Side chains at the interface of a Rap1a minibinder

The target is a Rap1a immunity protein domain-containing protein from Sphingomonas, possibly a single domain of it. Its site is a helical surface bordered by loops, and the binder is a 65-residue miniprotein.

Target sequence: MIGLMMLLAAESATFMNGQDLYALCKGDESERLQCLRYVEGAADGIAVTQWSNRRNVRQVCIPTKATIKKLAAVTVKYMNKHPEDRDRQGSIIVLRAFKKAYPCRK

Starting binder: SDEELIKEAGAYFVELEEFLELLLKLLLKNGIDEKEVKELVEKAKKNPAFAEGVQAYLQELAEES

This is the structural model for those sequences.
């Protein structure tokens, strides 16, 4: 296990899991802002990677008008429907929520 | 917040710099253009969640193959 330094909390070495993300999204104003920033970053990483992938396989088709608040709401809705997934890494949950809510048409 | 990202080879990186180096290799391995990889790495330095989203996409894609 190479992740030994993750115990140094000041460095934020541990991935946020779904339960932690859910708590932020349901928290106070500061926590909700952290939820939005997390979802925004993860969504950007997902989208750019998909767009840049030369394998031309699209998994998620987020509408151009979708707001970050909507994306966070979609993520929370997914976790409400899938409590068994809350132990997963938060970014995986965001991706799975988007795959369910915004599947690409063939 | 610097965060450990990838687990698939049993290797976890706690430092942002080590994570970004692994991310660079994974993006190149998946055929993403070197110029775009450099831009993605610079964005990931500013927001660890961005890097996690990149890793999540590549991880789920690999699991589906």
């Amino acid at each position: 296990m190479i992740g030994l330094m993750m115990l140094l909390a000041a460095e934020s070495a541990t991935f946020m899991n779904g339960q932690d993300l859910y708590a932020l999204c349901k928290g106070d104003e500061s926590e909700r802002l952290q939820c939005l920033r997390y979802v925004e970053g993860a969504a950007d990483g997902i989208a750019v990677t998909q767009w840049s992938n030369r394998r031309n396989v699209r998994q998620v088709c987020i509408p151009t008008k979708a707001t970050i608040k909507k994306l966070a709401a979609v993520t929370v809705k997914y976790m409400n429907k899938h409590p068994e997934d809350r132990d997963r890494q938060g970014s995986i949950i965001v991706l799975r929520a988007f795959k369910k809510a915004y599947p690409c048409r063939k | 917040s610097d965060e450990e990202l990838i687990k698939e080879a049993g290797a976890y990186f706690v430092e942002l710099e080590e994570f970004l180096e692994l991310l660079l290799k994974l993006l190149l391995k998946n055929g993403i253009d070197e110029k775009e990889v450099k831009e993605l790495v610079e964005k990931a330095k500013k927001n660890p969640a961005f890097a996690e989203g990149v890793q999540a996409y590549l991880q789920e894609l690999a699991e589906e193959s």

All structures here, and all verdicts on whether an edit strengthens, weakens or maintains binding, are computed rather than measured. Each step edits the running best binder, initially the starting sequence.

Problem: What does Q55->F do in the binder's fourth helix?

Solution: Predicted affinity rises sharply, and the edit is kept. The glutamine grazed target Q89, while the phenylalanine has no stable partner in this model. The binder shifts, bringing its F19 against target F15 and letting its E52 hydrogen-bond to the backbone of target M16. The benefit may come partly from this repositioning.

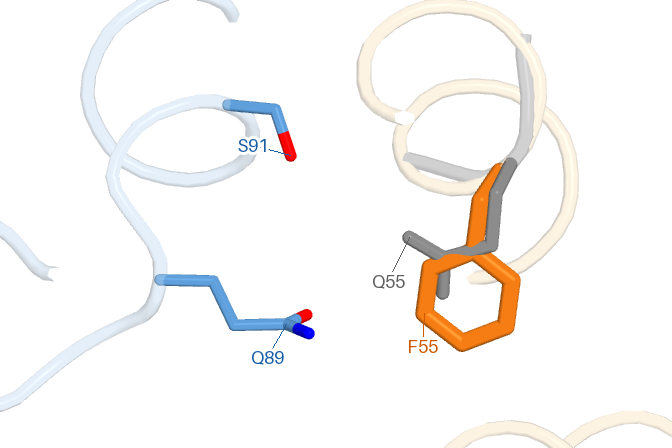
Q55->F, with the old side chain gray, the new one orange, and target Q89 and S91 blue. These views use one predicted model apiece and draw its polar contacts as dashes; the text counts only contacts that most of the models share.

Problem: How does E60->P fare, farther along that helix?

Solution: Predicted affinity falls steeply, so E60 stays. The glutamate lay against target L95 and formed salt bridges with target R96 and K99. Proline keeps none of these contacts, and the binder moves. Lacking a backbone amide hydrogen, proline may also disturb the helix.

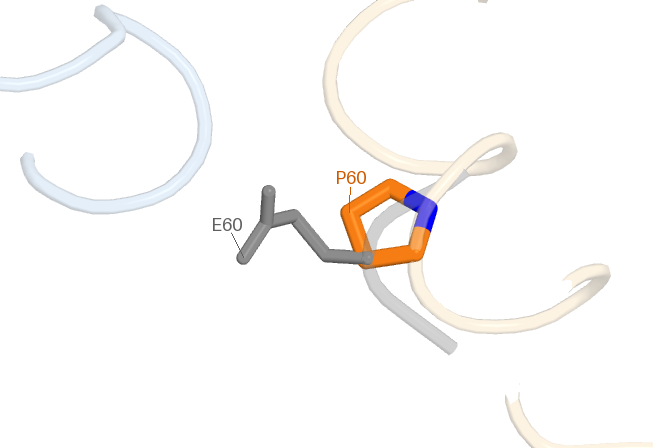
E60->P, with the old binder overlaid on the new pose and no target residue near enough to draw.

Problem: What follows from L27->M + Q59->R, in the second and fourth helices?

Solution: There is a large fall in predicted affinity, and both edits are dropped. Methionine loses the leucine's light touch on target T49. The glutamine rested on target I92, whereas arginine only skims it and target Q89. Binder E52 and Y57 also lose hydrogen bonds, suggesting a wider disturbance that either edit could cause.

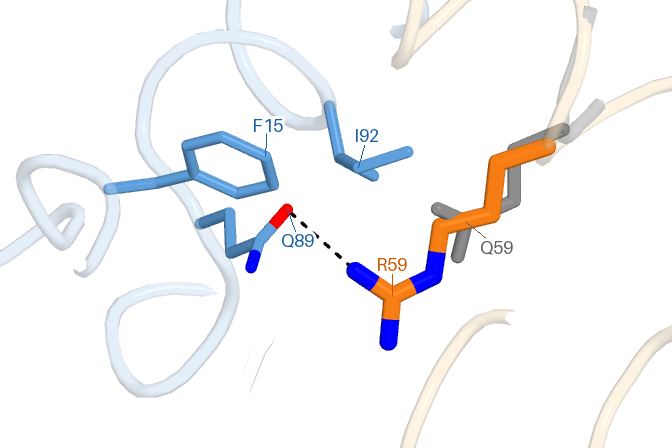
Q59->R beside target F15, Q89 and I92.

Problem: What happens with F13->S + L24->A, in a loop and the second helix?

Solution: Predicted affinity rises, and both edits join the running best. Serine gives up the phenylalanine's contact with target S12, and binder position 24 has no lasting target contact before or after. The contacts do not explain this gain.

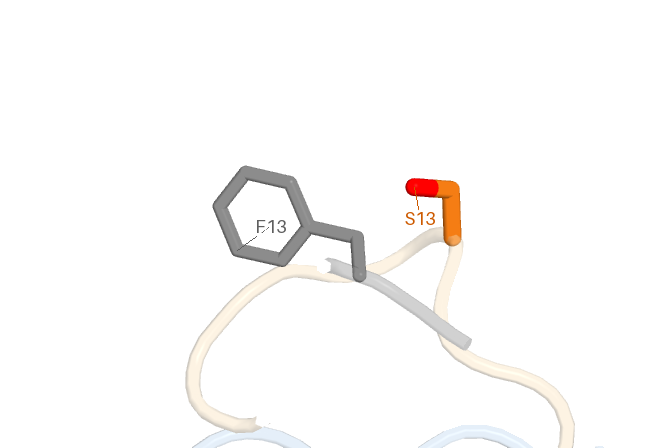
F13->S, with the old binder overlaid on the new pose and no target residue within drawing range.

Problem: How does the fourth helix respond to G53->L?

Solution: Predicted affinity falls a long way, and glycine is retained. It lay lightly against target A42, G45, I46 and S91. Leucine presses on the same residues, but the binder shifts and its Y57 loses hydrogen bonds to target V57 and Q59. Having no side chain probably lets glycine bring the helices close together.

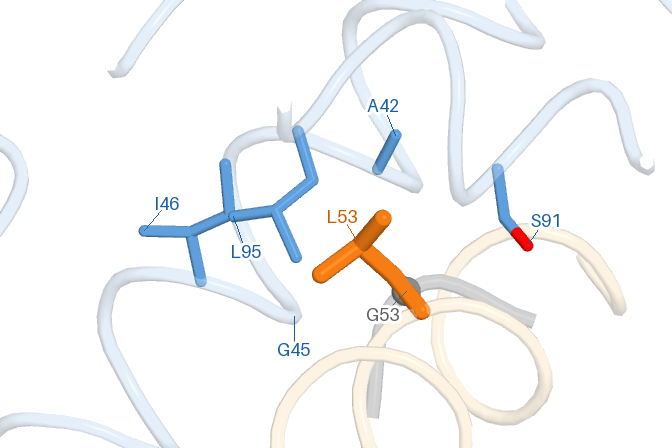
G53->L among target A42, G45, I46, S91 and L95.

Problem: What is the effect of P48->I + A56->Y, both in the fourth helix?

Solution: The pair is rejected, as predicted affinity falls sharply. Isoleucine adds a contact with target T14. Alanine sat against target S91 and I92, while tyrosine meets target Q89 and I92, and the backbone of binder E52 loses its hydrogen bond to target S91. The ring may be too bulky here, though neither edit is tested alone.

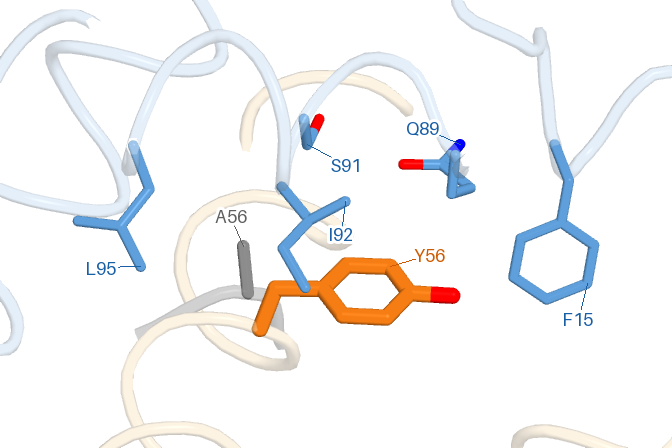
A56->Y with target F15, Q89, S91, I92 and L95.

Problem: What does the loop edit Y12->L do?

Solution: Predicted affinity falls, so Y12 remains. Tyrosine had no persistent target contact, and leucine merely brushes target T14. The interface offers no clear reason for the loss.

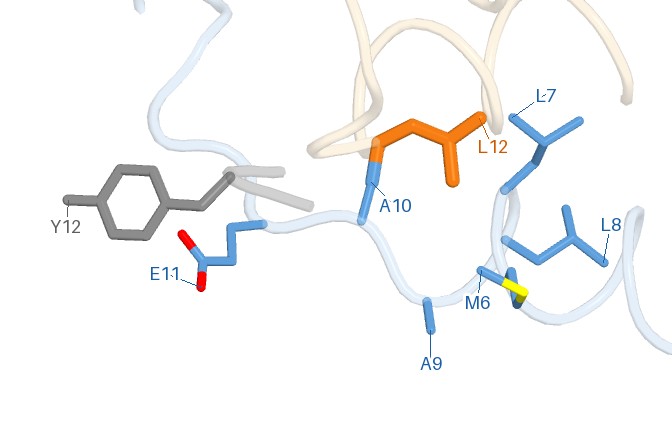
Y12->L near target M6 through E11, with the old binder overlaid on the new pose.

Problem: How does N30->E fare in the second helix?

Solution: Predicted affinity falls, and the running best stands. A faint contact with target N53 gives way to a salt bridge with target R55. An exposed ion pair may not repay the cost of displacing water from its charges, so a new bridge need not help.

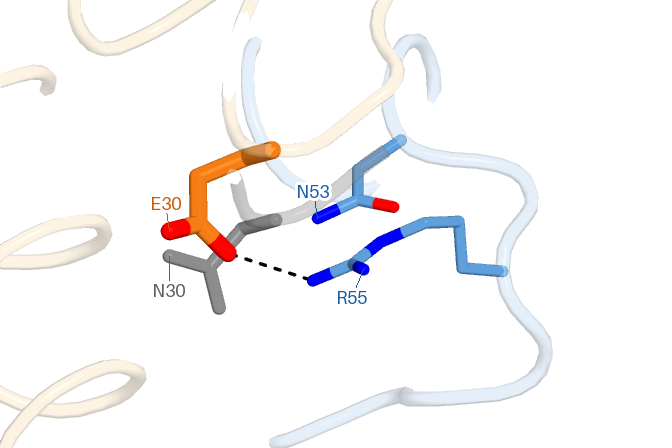
N30->E beside target N53 and R55.

Problem: What comes of G10->L + E60->Q, in the first and fourth helices?

Solution: A fall in predicted affinity leaves both edits behind. The leucine's backbone gains a hydrogen bond to target Q89. Neutral glutamine still lies against target L95 but loses the salt bridges to target R96 and K99. As with E60->P, the missing charge is a plausible cause, although G10->L may contribute.

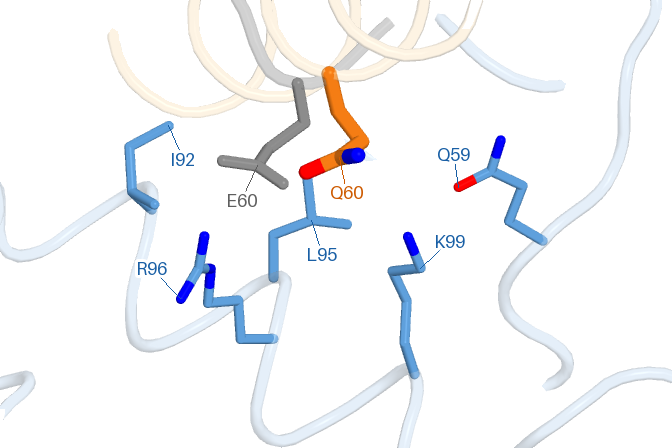
E60->Q with target Q59, I92, L95, R96 and K99.

Problem: What does F50->Q + F55->A do in the fourth helix?

Solution: Predicted affinity falls heavily, and both phenylalanines stay. In the running best, binder F50 covers target D44, G45 and V48, and binder F55 now rests on target F15. The variant cannot be placed reliably, so its contacts are unknown. Losing broad nonpolar surfaces is a likely cause, but the share of each edit is unclear.

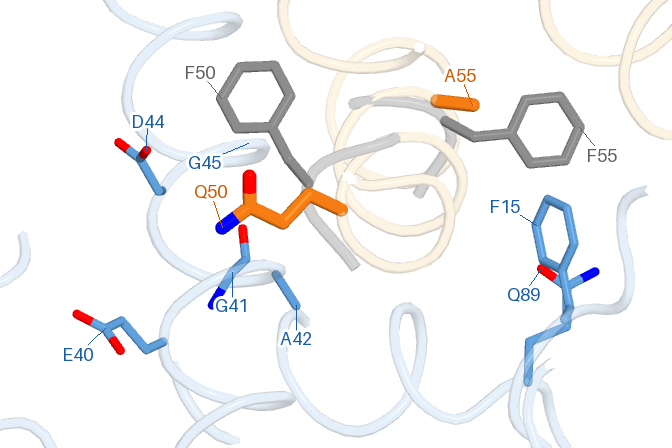
F50->Q + F55->A overlaid on the earlier pose, near target F15, D44, G45 and Q89.

Problem: What happens when F55->Q restores the starting residue?

Solution: Predicted affinity falls sharply, so F55 is kept. Packing against target F15 is replaced by a glancing touch on target Q89. This single edit agrees with the first step and suggests that an aromatic ring suits the target's F15 better than a polar amide does.

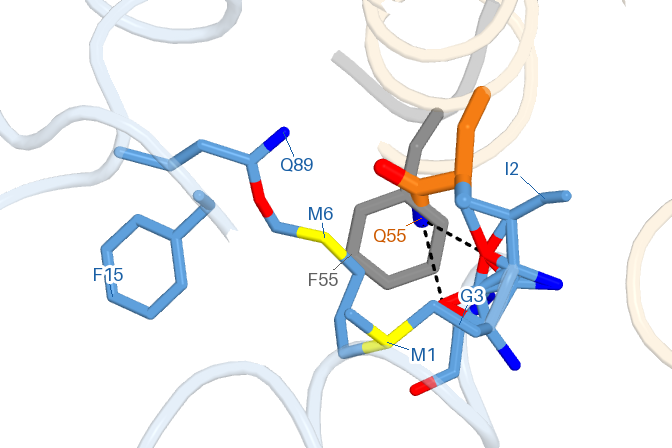
F55->Q with target M1, I2, G3, M6, F15 and Q89.

Problem: How does G53->E + E64->A fare in the fourth helix?

Solution: The fall in predicted affinity is large, and neither edit is retained. No dependable bound arrangement emerges. Glutamate would put bulk and charge where glycine approached target A42 and G45, while alanine cannot keep the salt bridge from binder E64 to target K99. Either could matter.

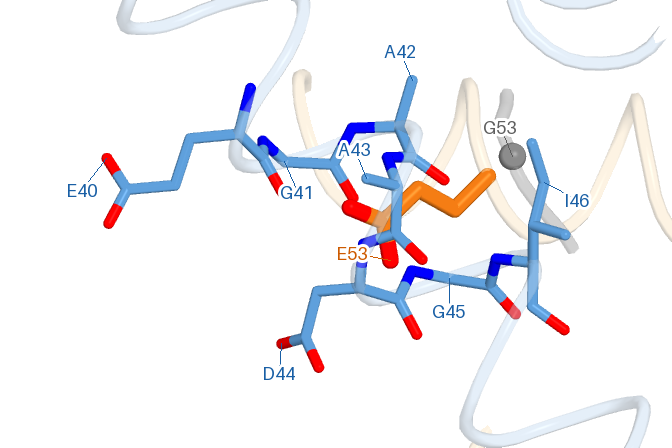
G53->E overlaid on the earlier pose, beside target E40 through I46.

Problem: What follows from G10->K + A49->G, in the first and fourth helices?

Solution: Predicted affinity falls, and the pair is set aside. Lysine gains a contact with target F15. Glycine exchanges the alanine's packing on target Y38 and G41 for a backbone hydrogen bond with target A42. The lost methyl group may have supported both fit and helix stability, but its role is not isolated.

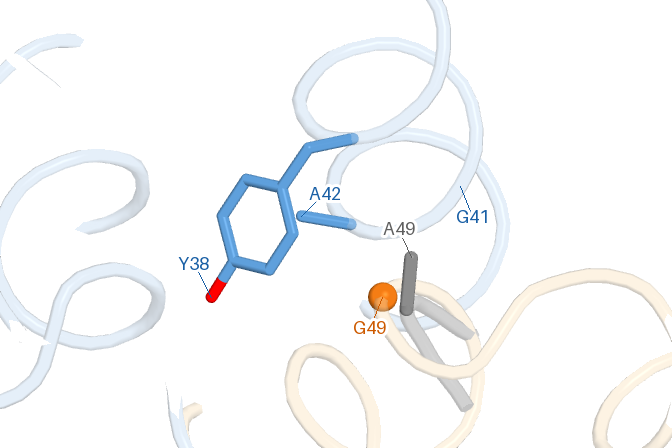
A49->G beside target Y38, G41 and A42.

Problem: What is the effect of L16->S + L58->Y, in a loop and the fourth helix?

Solution: Predicted affinity rises greatly, and both edits are carried forward. Serine releases the old contacts with target E11, while tyrosine settles against target T49, which binder L58 only grazed. Binder V14 now meets target F15, and binder N30 and Q59 gain hydrogen bonds to target N53 and Q89, respectively. Fuller packing and a rearranged loop could both contribute.

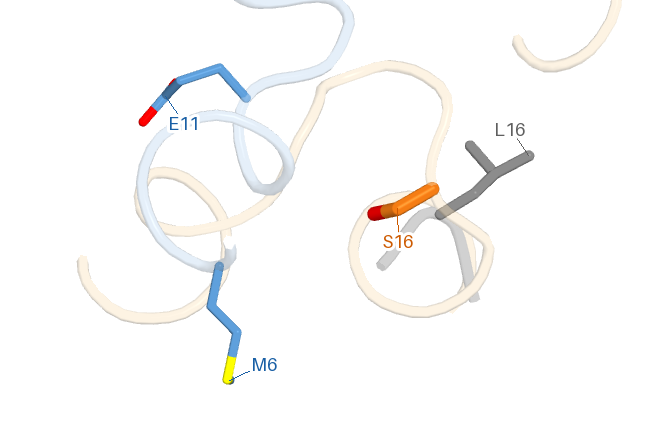
L16->S near target M6 and E11.

Problem: What does G53->F + Y58->L do in the fourth helix?

Solution: Predicted affinity falls steeply, leaving the running best unchanged. The variant has no trustworthy placement on the target. A ring in place of glycine probably crowds the target helix around G45, and the return to leucine may weaken packing on target T49.

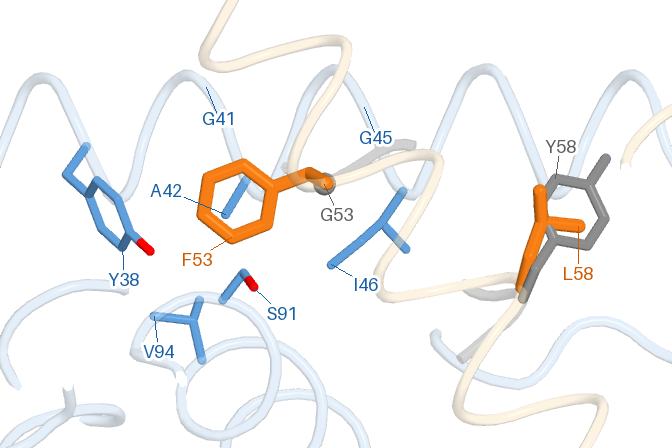
G53->F + Y58->L with target Y38, G41, A42, G45, I46, S91 and V94.

Problem: How does V37->A + G53->F fare, in the third and fourth helices?

Solution: Again predicted affinity falls sharply, and the edits are discarded. Binder position 37 makes no lasting target contact in either form. The new ring reaches target A42, S91 and V94, but binder A49 loses target G41 and binder F19 loses target F15. Crowding would fit every replacement of G53, though only leucine is tested alone.

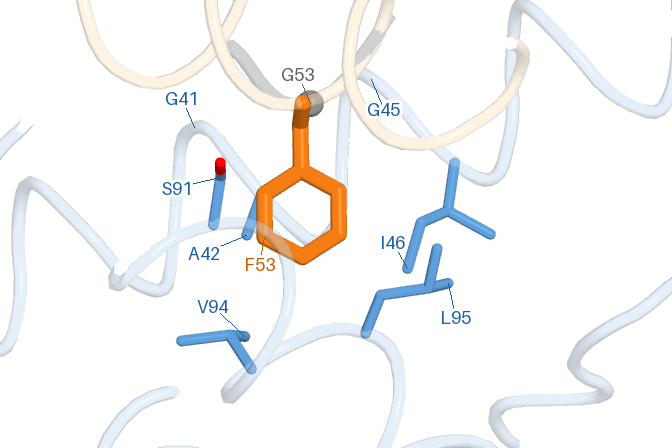
G53->F among target G41, A42, G45, I46, S91, V94 and L95.

Problem: What comes of G53->Q + F55->N in the fourth helix?

Solution: Neither edit is kept, because predicted affinity falls far below that of the running best. The model cannot settle on a reliable complex. Glutamine probably crowds the approach to target A42 and G45, and asparagine lacks the ring that lay on target F15. Both readings agree with the single edits at these positions.

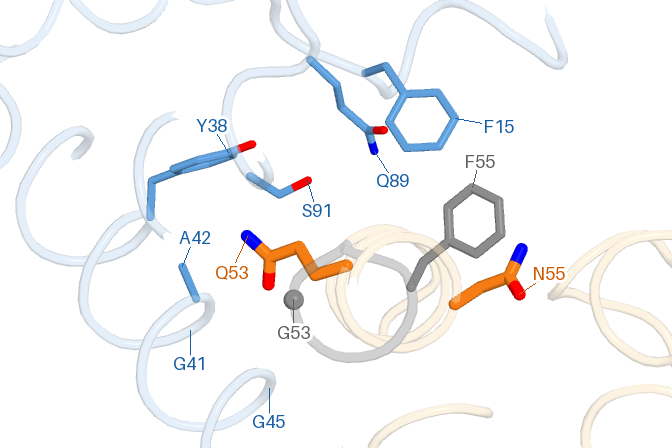
G53->Q + F55->N overlaid on the earlier pose, near target F15, A42, G45 and S91.

Problem: What happens with I32->Y + E52->Y, in a loop and the fourth helix?

Solution: Predicted affinity falls by a wide margin, and both are dropped. Binder Y32 keeps the isoleucine's contact with target S52 and adds hydrogen bonds to it and the target T49 backbone. Binder Y52 still lies against target F15 and Y38, but lacks the glutamate's hydrogen bonds to target Y38 and the M16 backbone. That loss may outweigh the gains, although the two edits cannot be separated.

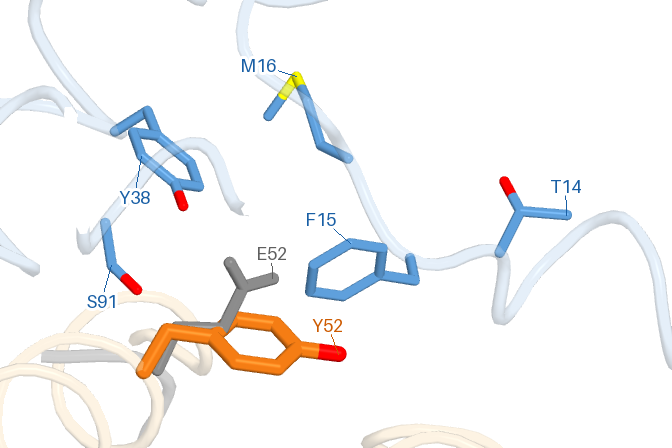
E52->Y with target T14, F15, M16, Y38 and S91.

The best design overall carries F13->S + L16->S + L24->A + Q55->F + L58->Y. Its predicted affinity is far above that of the start, and its interface is modelled with confidence.

Final binder: SDEELIKEAGAYSVESEEFLELLAKLLLKNGIDEKEVKELVEKAKKNPAFAEGVFAYYQELAEES

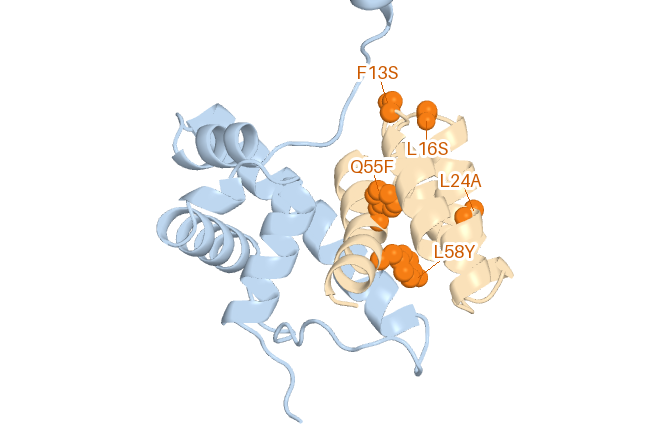
The whole final complex, with the target pale blue, the binder pale orange, and side chains that differ from the start as orange spheres.

The predictions favor a binder whose fourth helix lies close against the target. That means glycine at binder position 53 and, on the weaker evidence of paired edits, alanine at 49 and 56. Around them, aromatic side chains supply packing: binder F50 on target D44, G45 and V48, binder F55 on target F15, and binder Y57 and Y58 on target T49. Of these rings, F55 has the most direct support.

The predictions also favor glutamate at binder position 52, accepting hydrogen bonds from target Y38 and the M16 backbone, and acidic side chains at binder positions 60, 63 and 64, facing target R96 and K99. They argue against bulk at binder position 53, proline or loss of charge at 60, and small or polar replacements at 55. An added contact is no reason by itself to keep an edit, especially when established contacts disappear elsewhere.